Scientist: A tyrosine on the target, a bacterial transferase hexapeptide repeat protein from Pseudomonadota, lies against three side chains from the second helix of our 72-residue minibinder.

The target sequence is: MIGANCLIGNYAFIRPGTIISNGVKIGFATEIKNAVIEAEATIGPQCFIADSVVANQAYLGAQVRSSNHRLDEQPVSVRTPEGIIATGCDKLGCYIGQRSRLGVQVIILPGRIISPNTQLGPRVIVERNLPAGTYSLRQELIRTGD

The starting binder is: MSDFLKKQQKAYNIYLEMAKKMSPEDGRKLLFLFGLHFTANLMYDKEQGKLSEETIEEARKAIKELFKELMQ

Folding the sequences together gives this model.
Amino acid sequence: MIGANCLIGNYAFIRPGTIISNGVKIGFATEIKNAVIEAEATIGPQCFIADSVVANQAYLGAQVRSSNHRLDEQPVSVRTPEGIIATGCDKLGCYIGQRSRLGVQVIILPGRIISPNTQLGPRVIVERNLPAGTYSLRQELIRTGD
Amino acid sequence: MSDFLKKQQKAYNIYLEMAKKMSPEDGRKLLFLFGLHFTANLMYDKEQGKLSEETIEEARKAIKELFKELMQ
């Protein structure tokens, strides 16, 4: 189901179980599966968003990938203030909070929550739930030649 | 019911209607994702000082009951 006033890029692949609300923008060659994309969200090109929620007005840069399957083959667990919830699902992605902005090539591990109003720099790997804030990787460029 | 909980109930009803249009397995996953939505917004609004202690406790109980039902 796709709402009104959406922009769907060429070669975007919207698979079953996906609900796209009004005013959503989906970039070139992005794949979305069994996910809810809330109003006015923007998903960049070449993303993979599966079994996840992208909340209102969130912005995802190019090549953002939600992992929905654990490498150890165990069911996905979710950490909450009430404890760890065993979902029993072999595939479950993430929740990306409203108005959050994710830089290019961010990776989110299965079952993680990114709080609303959160900014992630490029190539951050989300390995735990993130409280609201700004997160980035430290990088040092070393000039080794002219 | 507080404004916060009213908003969560409204969102839950939307997720529930969406889940009915899916396979049972995918629908259950979607409702787990609603649980994450509820949790994230509770934590965020609590941090912002927007919620009474009564609302926080009611929301925690509702979240716990939701996940309990989904794990069955």

Colleague: Every structure and change in binding we discuss is computed, not measured.

Scientist: Which way does affinity move with K to Y at position 29 of the binder?

Colleague: Downward, in the prediction. This second-helix lysine makes a salt bridge with target D51 and a hydrogen bond to the backbone of target K91. Tyrosine trades both for packing against target C89.

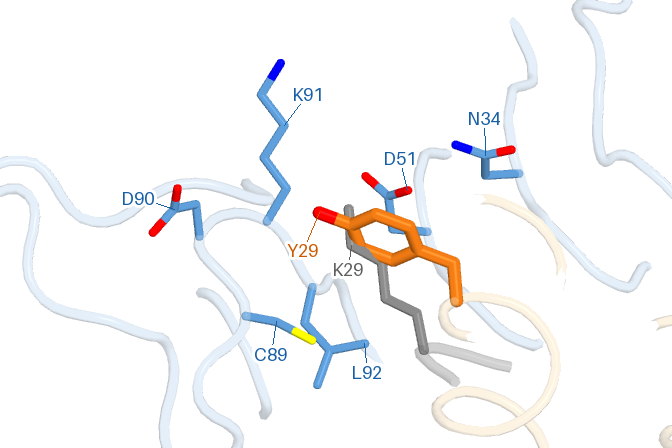
K to Y at position 29 near target D51 and K91, with the old side chain gray, the new orange and target residues blue. Here and below, any dashes link polar atoms that lie close in one sampled model; the description keeps to bonds found in a majority of the models.

Scientist: With Y to A at position 44 and R to E at position 60, should we expect improvement?

Colleague: No, expect a large decline, with no reliable pose. Binder Y44 normally contacts target P116, N117 and A132, while third-helix R60 pairs with target E82. Lost packing and charge repulsion could both contribute.

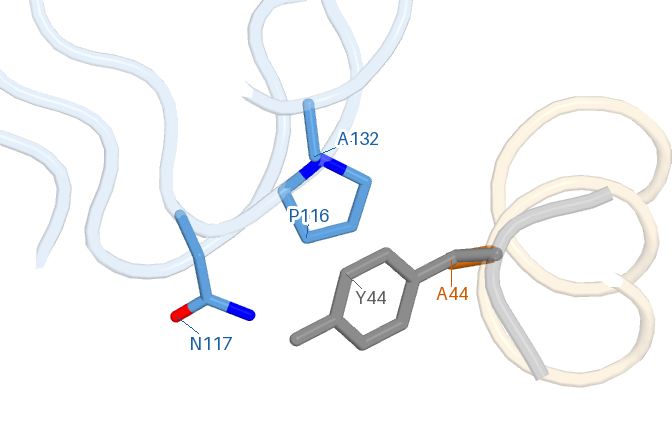
Y to A at position 44, near target P116, N117 and A132.

Scientist: Is L to P at position 33 likely to harm binding?

Colleague: No, a large gain is predicted, making this the current lead. Leucine touches target D51, S52, V53 and L92; proline keeps only D51. The pose shifts, and binder K29 gains a backbone hydrogen bond with target N34. Proline usually strains a helix, so the benefit may come from repositioning.

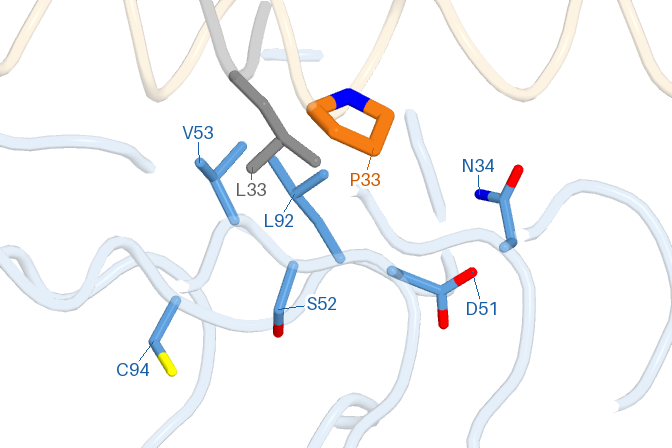
L to P at position 33, near target D51, V53 and L92.

Scientist: Where does affinity go with N to Y at position 41 and K to A at position 46?

Colleague: Sharply downward, as modelled. Position 41 still grazes target Y95, adding Q98, and position 46 still meets target P81. Those contacts explain little, though binder K29 loses its bond to target N34.

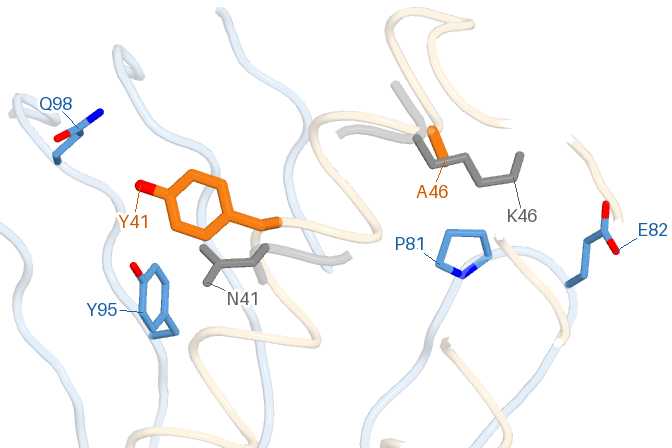
N to Y at position 41 and K to A at position 46, near target P81, Y95 and Q98.

Scientist: Should we expect improvement from L to M at position 36, H to K at position 37 and M to Q at position 71?

Colleague: Yes, improvement is expected, and this becomes the current lead. In a shifted pose, flexible methionine keeps target V78, C94 and G111 and exchanges L92 for Y95 and I113. Lysine adds a salt bridge with target E38. Glutamine leaves target G88 and C89 for I85 and a hydrogen bond to the A86 backbone. No single mutation can take the credit.

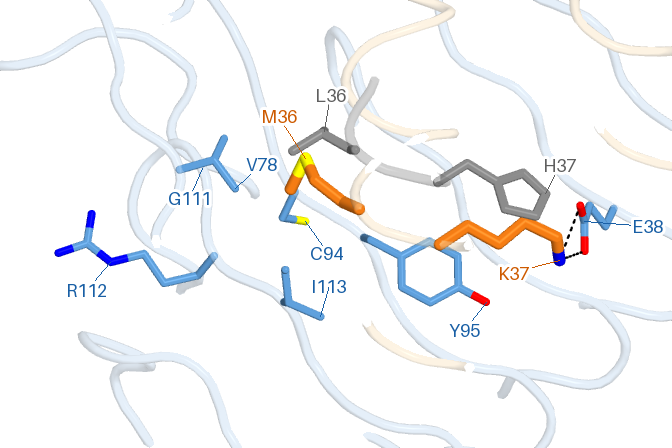
L to M at position 36 and H to K at position 37, near target E38, Y95 and I113.

Scientist: Are P to L at position 33 and M to E at position 43 likely to hurt?

Colleague: No, they are predicted to help, and both enter the current lead. Leucine adds target D51 to proline's present contacts and may steady the helix, while binder K29 regains its salt bridge. Position 43 stays against target P81.

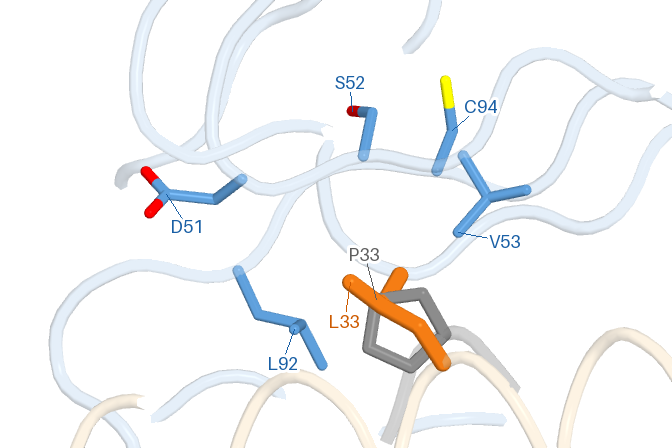
P to L at position 33, near target D51, S52, V53 and L92.

Scientist: Which way does A to L at position 40 move affinity?

Colleague: Far downward, by prediction. Alanine rests on target Y95; leucine also reaches target I113, S115 and P116, but binder T39 and Y44 each lose a contact. The extra bulk probably crowds a close fit.

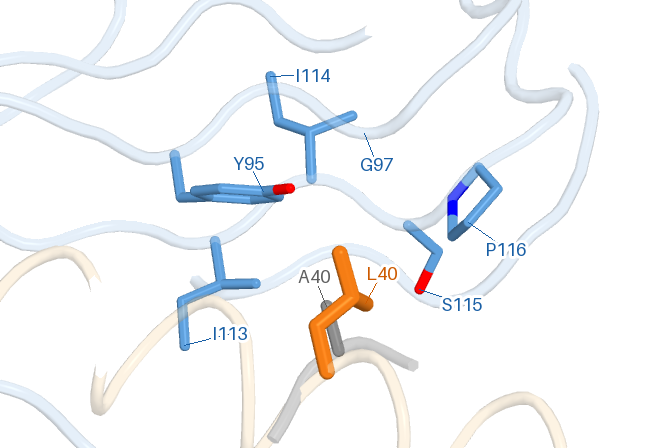
A to L at position 40, near target Y95, I113 and P116.

Scientist: Would E to M at position 43 improve the binder?

Colleague: No, expect no meaningful change. Either residue lies against target P81, suggesting that restoring binder L33 accounts for the earlier paired gain.

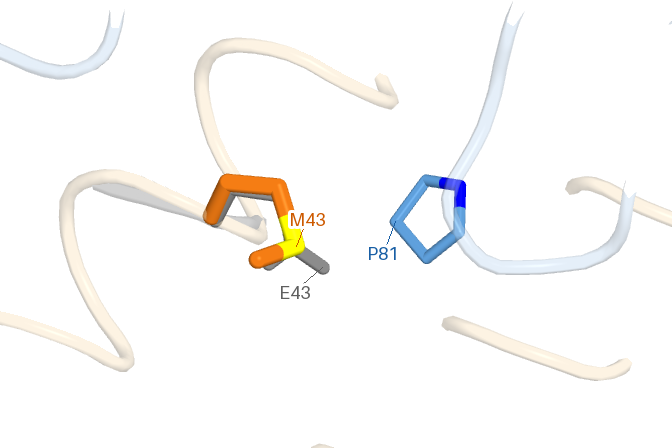
E to M at position 43, beside target P81.

Scientist: Is harm likely from D to N at position 26, E to D at position 65 and E to A at position 69?

Colleague: No, they are predicted neutral. Position 26 only brushes target N34 either way, and the two third-helix positions make no lasting contact.

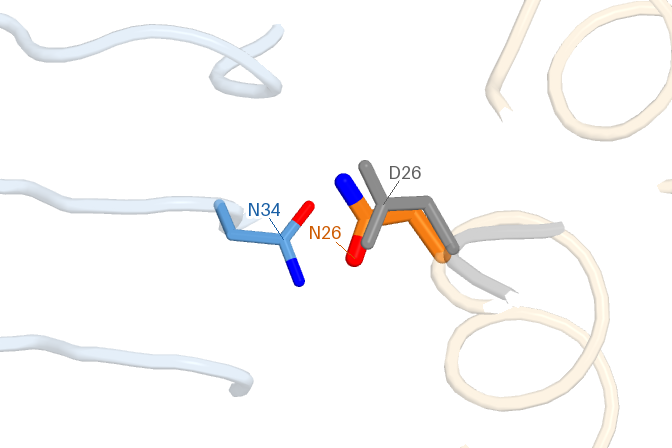
D to N at position 26, near target N34.

Scientist: How does affinity move with K to Y at position 29, K to E at position 37 and F to R at position 67?

Colleague: Steeply downward in the prediction, with no dependable pose to inspect. The mutant removes the partners of target D51 and E38, plus a ring lying against target T80 and I85. Any of these losses could matter.

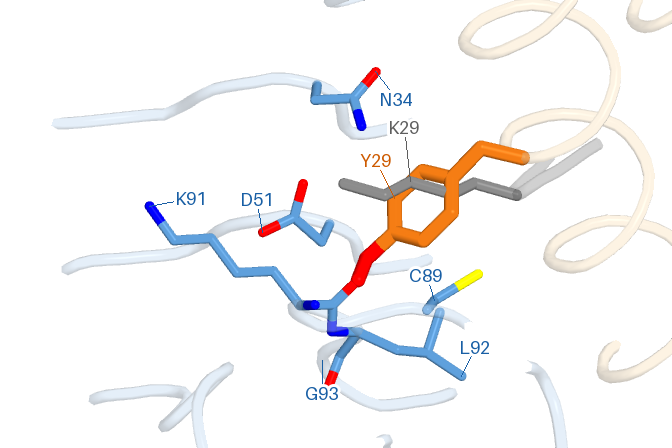
K to Y at position 29, near target D51, C89 and K91.

Scientist: Should D to V at position 26, L to F at position 33 and K to R at position 37 help?

Colleague: No, expect a decline. Valine loses a faint touch on target N34, and arginine preserves the bridge to target E38. Phenylalanine adds target V36, but its bulk may displace neighbours: binder Y15 loses target V53.

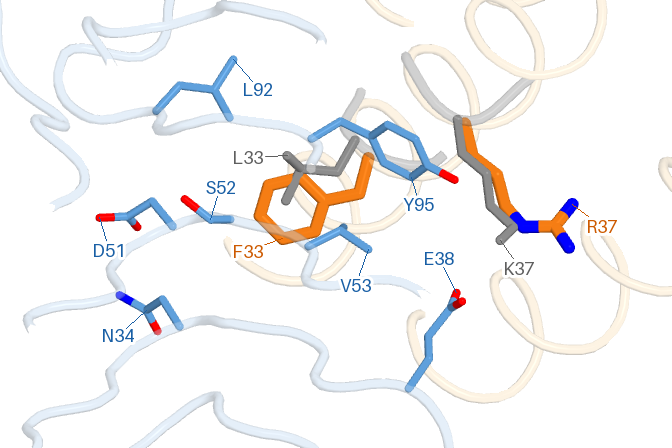
L to F at position 33 and K to R at position 37, near target E38, V53 and Y95.

Scientist: Are R to G at position 28 and Y to F at position 44 likely to be harmful?

Colleague: No, the prediction is neutral. Hydrogen bonds to the target's T87 backbone and N117 disappear, while phenylalanine keeps the ring's packing. Both bonds seem dispensable.

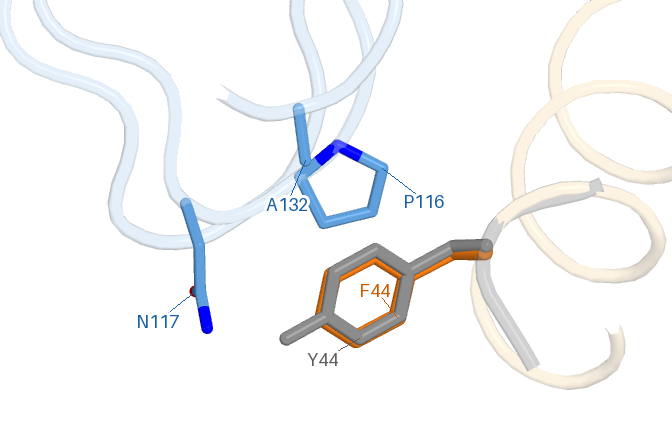
Y to F at position 44, near target P116, N117 and A132.

Scientist: Where does Y to T at position 44 take affinity?

Colleague: Nowhere; predicted affinity stays put. Threonine merely skims target S115 and P116, so even the ring appears optional. That casts suspicion on the charge reversal at binder position 60 earlier, though alanine at 44 is never tested alone.

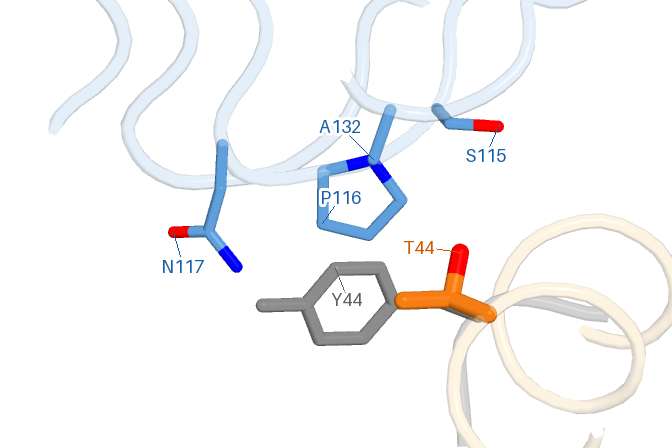
Y to T at position 44, near target S115 and P116.

Scientist: Should we expect gains from E to Q at position 47 and R to M at position 60?

Colleague: No, expect little change. Glutamine turns a glancing contact with target A132 into a backbone hydrogen bond, while methionine touches target E82 without the salt bridge. The effects may be small or may cancel.

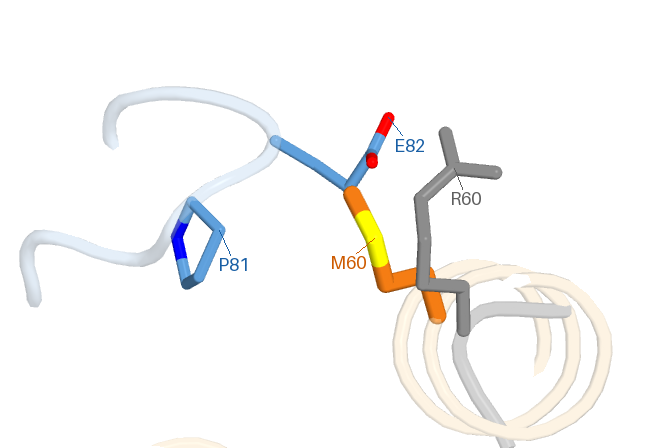
R to M at position 60, near target P81 and E82.

Scientist: Would L to Y at position 33, K to A at position 37 and N to F at position 41 harm binding?

Colleague: Yes, severe harm is predicted. Tyrosine gains hydrogen bonds to the backbones of target N34 and D51, but alanine loses the bridge to target E38, and phenylalanine swaps a hydrogen bond with target Q98 for packing. Crowding and lost polar pairing may share the blame.

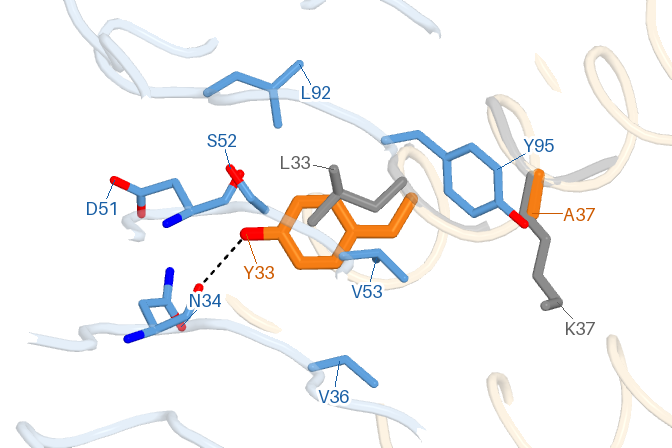
L to Y at position 33 and K to A at position 37, near target N34, D51 and Y95.

Scientist: Which way does affinity go with I to T at position 14, E to K at position 53 and A to S at position 62?

Colleague: It is predicted to hold level. These first- and third-helix positions have no stable target contact before or after.

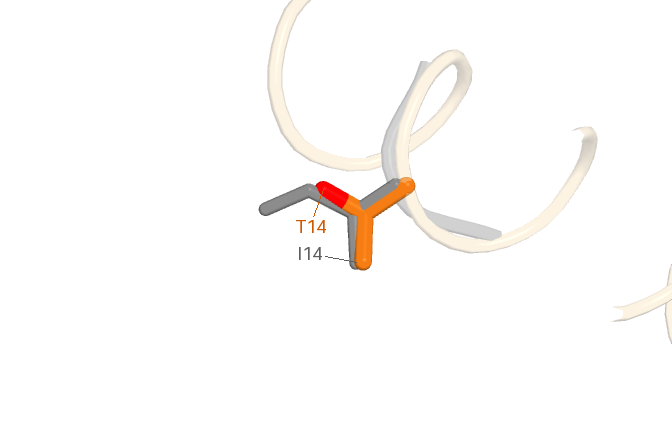
I to T at position 14, with no target residue nearby.

Scientist: Would M to D at position 1 and D to E at position 3 bring improvement?

Colleague: No, expect much the same binding. Neither the old nor the new residues at this end of the binder steadily engage the target.

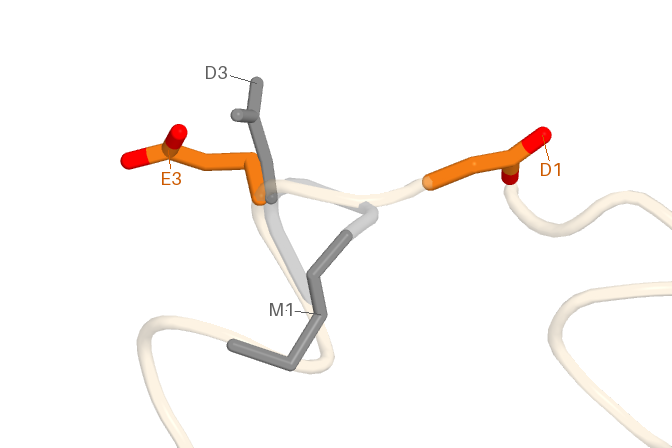
M to D at position 1 and D to E at position 3, with the old binder overlaid on the new pose.

Scientist: Is harm likely from M to W at position 36, E to V at position 43 and Y to F at position 44?

Colleague: Yes, a large loss is predicted. Tryptophan exchanges target I113 for L92, valine adds target T80, and phenylalanine slips off target N117 and A132. The pose shifts, breaking binder K29's salt bridge. Since positions 43 and 44 tolerate other changes, tryptophan's size is the likeliest cause.

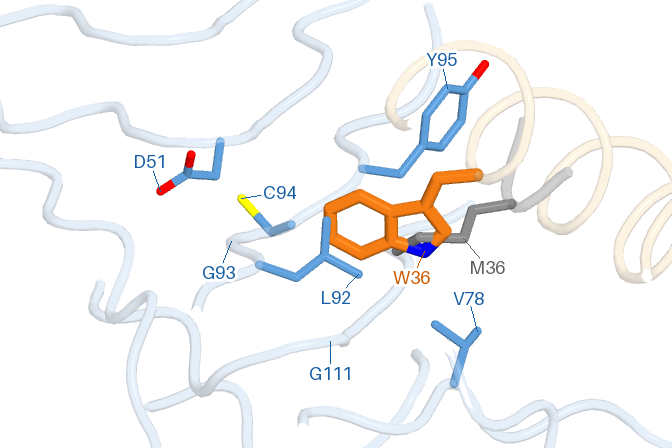
M to W at position 36, near target V78, L92 and Y95.

Scientist: How does affinity respond to R to K at position 28, F to M at position 32 and K to E at position 37?

Colleague: It is predicted to fall. Lysine keeps the bond to target T87's backbone, but methionine loses target I85 and C89, and glutamate puts a negative charge beside target E38, probably repelling it.

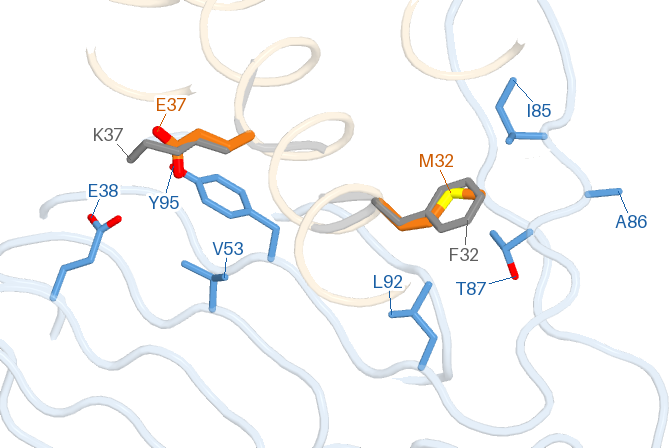
F to M at position 32 and K to E at position 37, near target E38, I85 and T87.

Scientist: Which design ranks best overall?

Colleague: The current lead, which differs from the start by M36, K37, E43 and Q71. It is predicted to bind far better, with a confidently modelled interface.

Its sequence is: MSDFLKKQQKAYNIYLEMAKKMSPEDGRKLLFLFGMKFTANLEYDKEQGKLSEETIEEARKAIKELFKELQQ

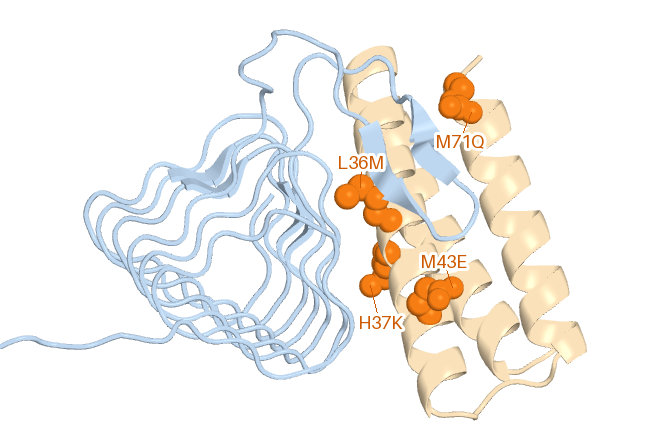
The final complex, with the target pale blue, the binder pale orange and side chains that differ from the start as orange spheres.

Scientist: So what does this target want from a binder?

Colleague: The predictions favor a closely fitted second helix, with lysines at 29 and 37 facing target D51 and E38. Between them sit hydrophobic binder residues: F32 against target I85 and C89, L33 against target V53 and L92, and M36 against target V78, Y95 and I113. Proline at 33 helps in the starting context, but leucine appears better once M36, K37 and Q71 are present. Binder Y15 and F67 add support from the flanking helices, and position 40 does better small.

Binder positions 28, 43 and 44 tolerate change. The predictions argue against tyrosine at 29 and leucine at 40 and, less certainly because the mutations come in groups, against aromatic bulk at 33 or 36 and negative charge at 37 or 60.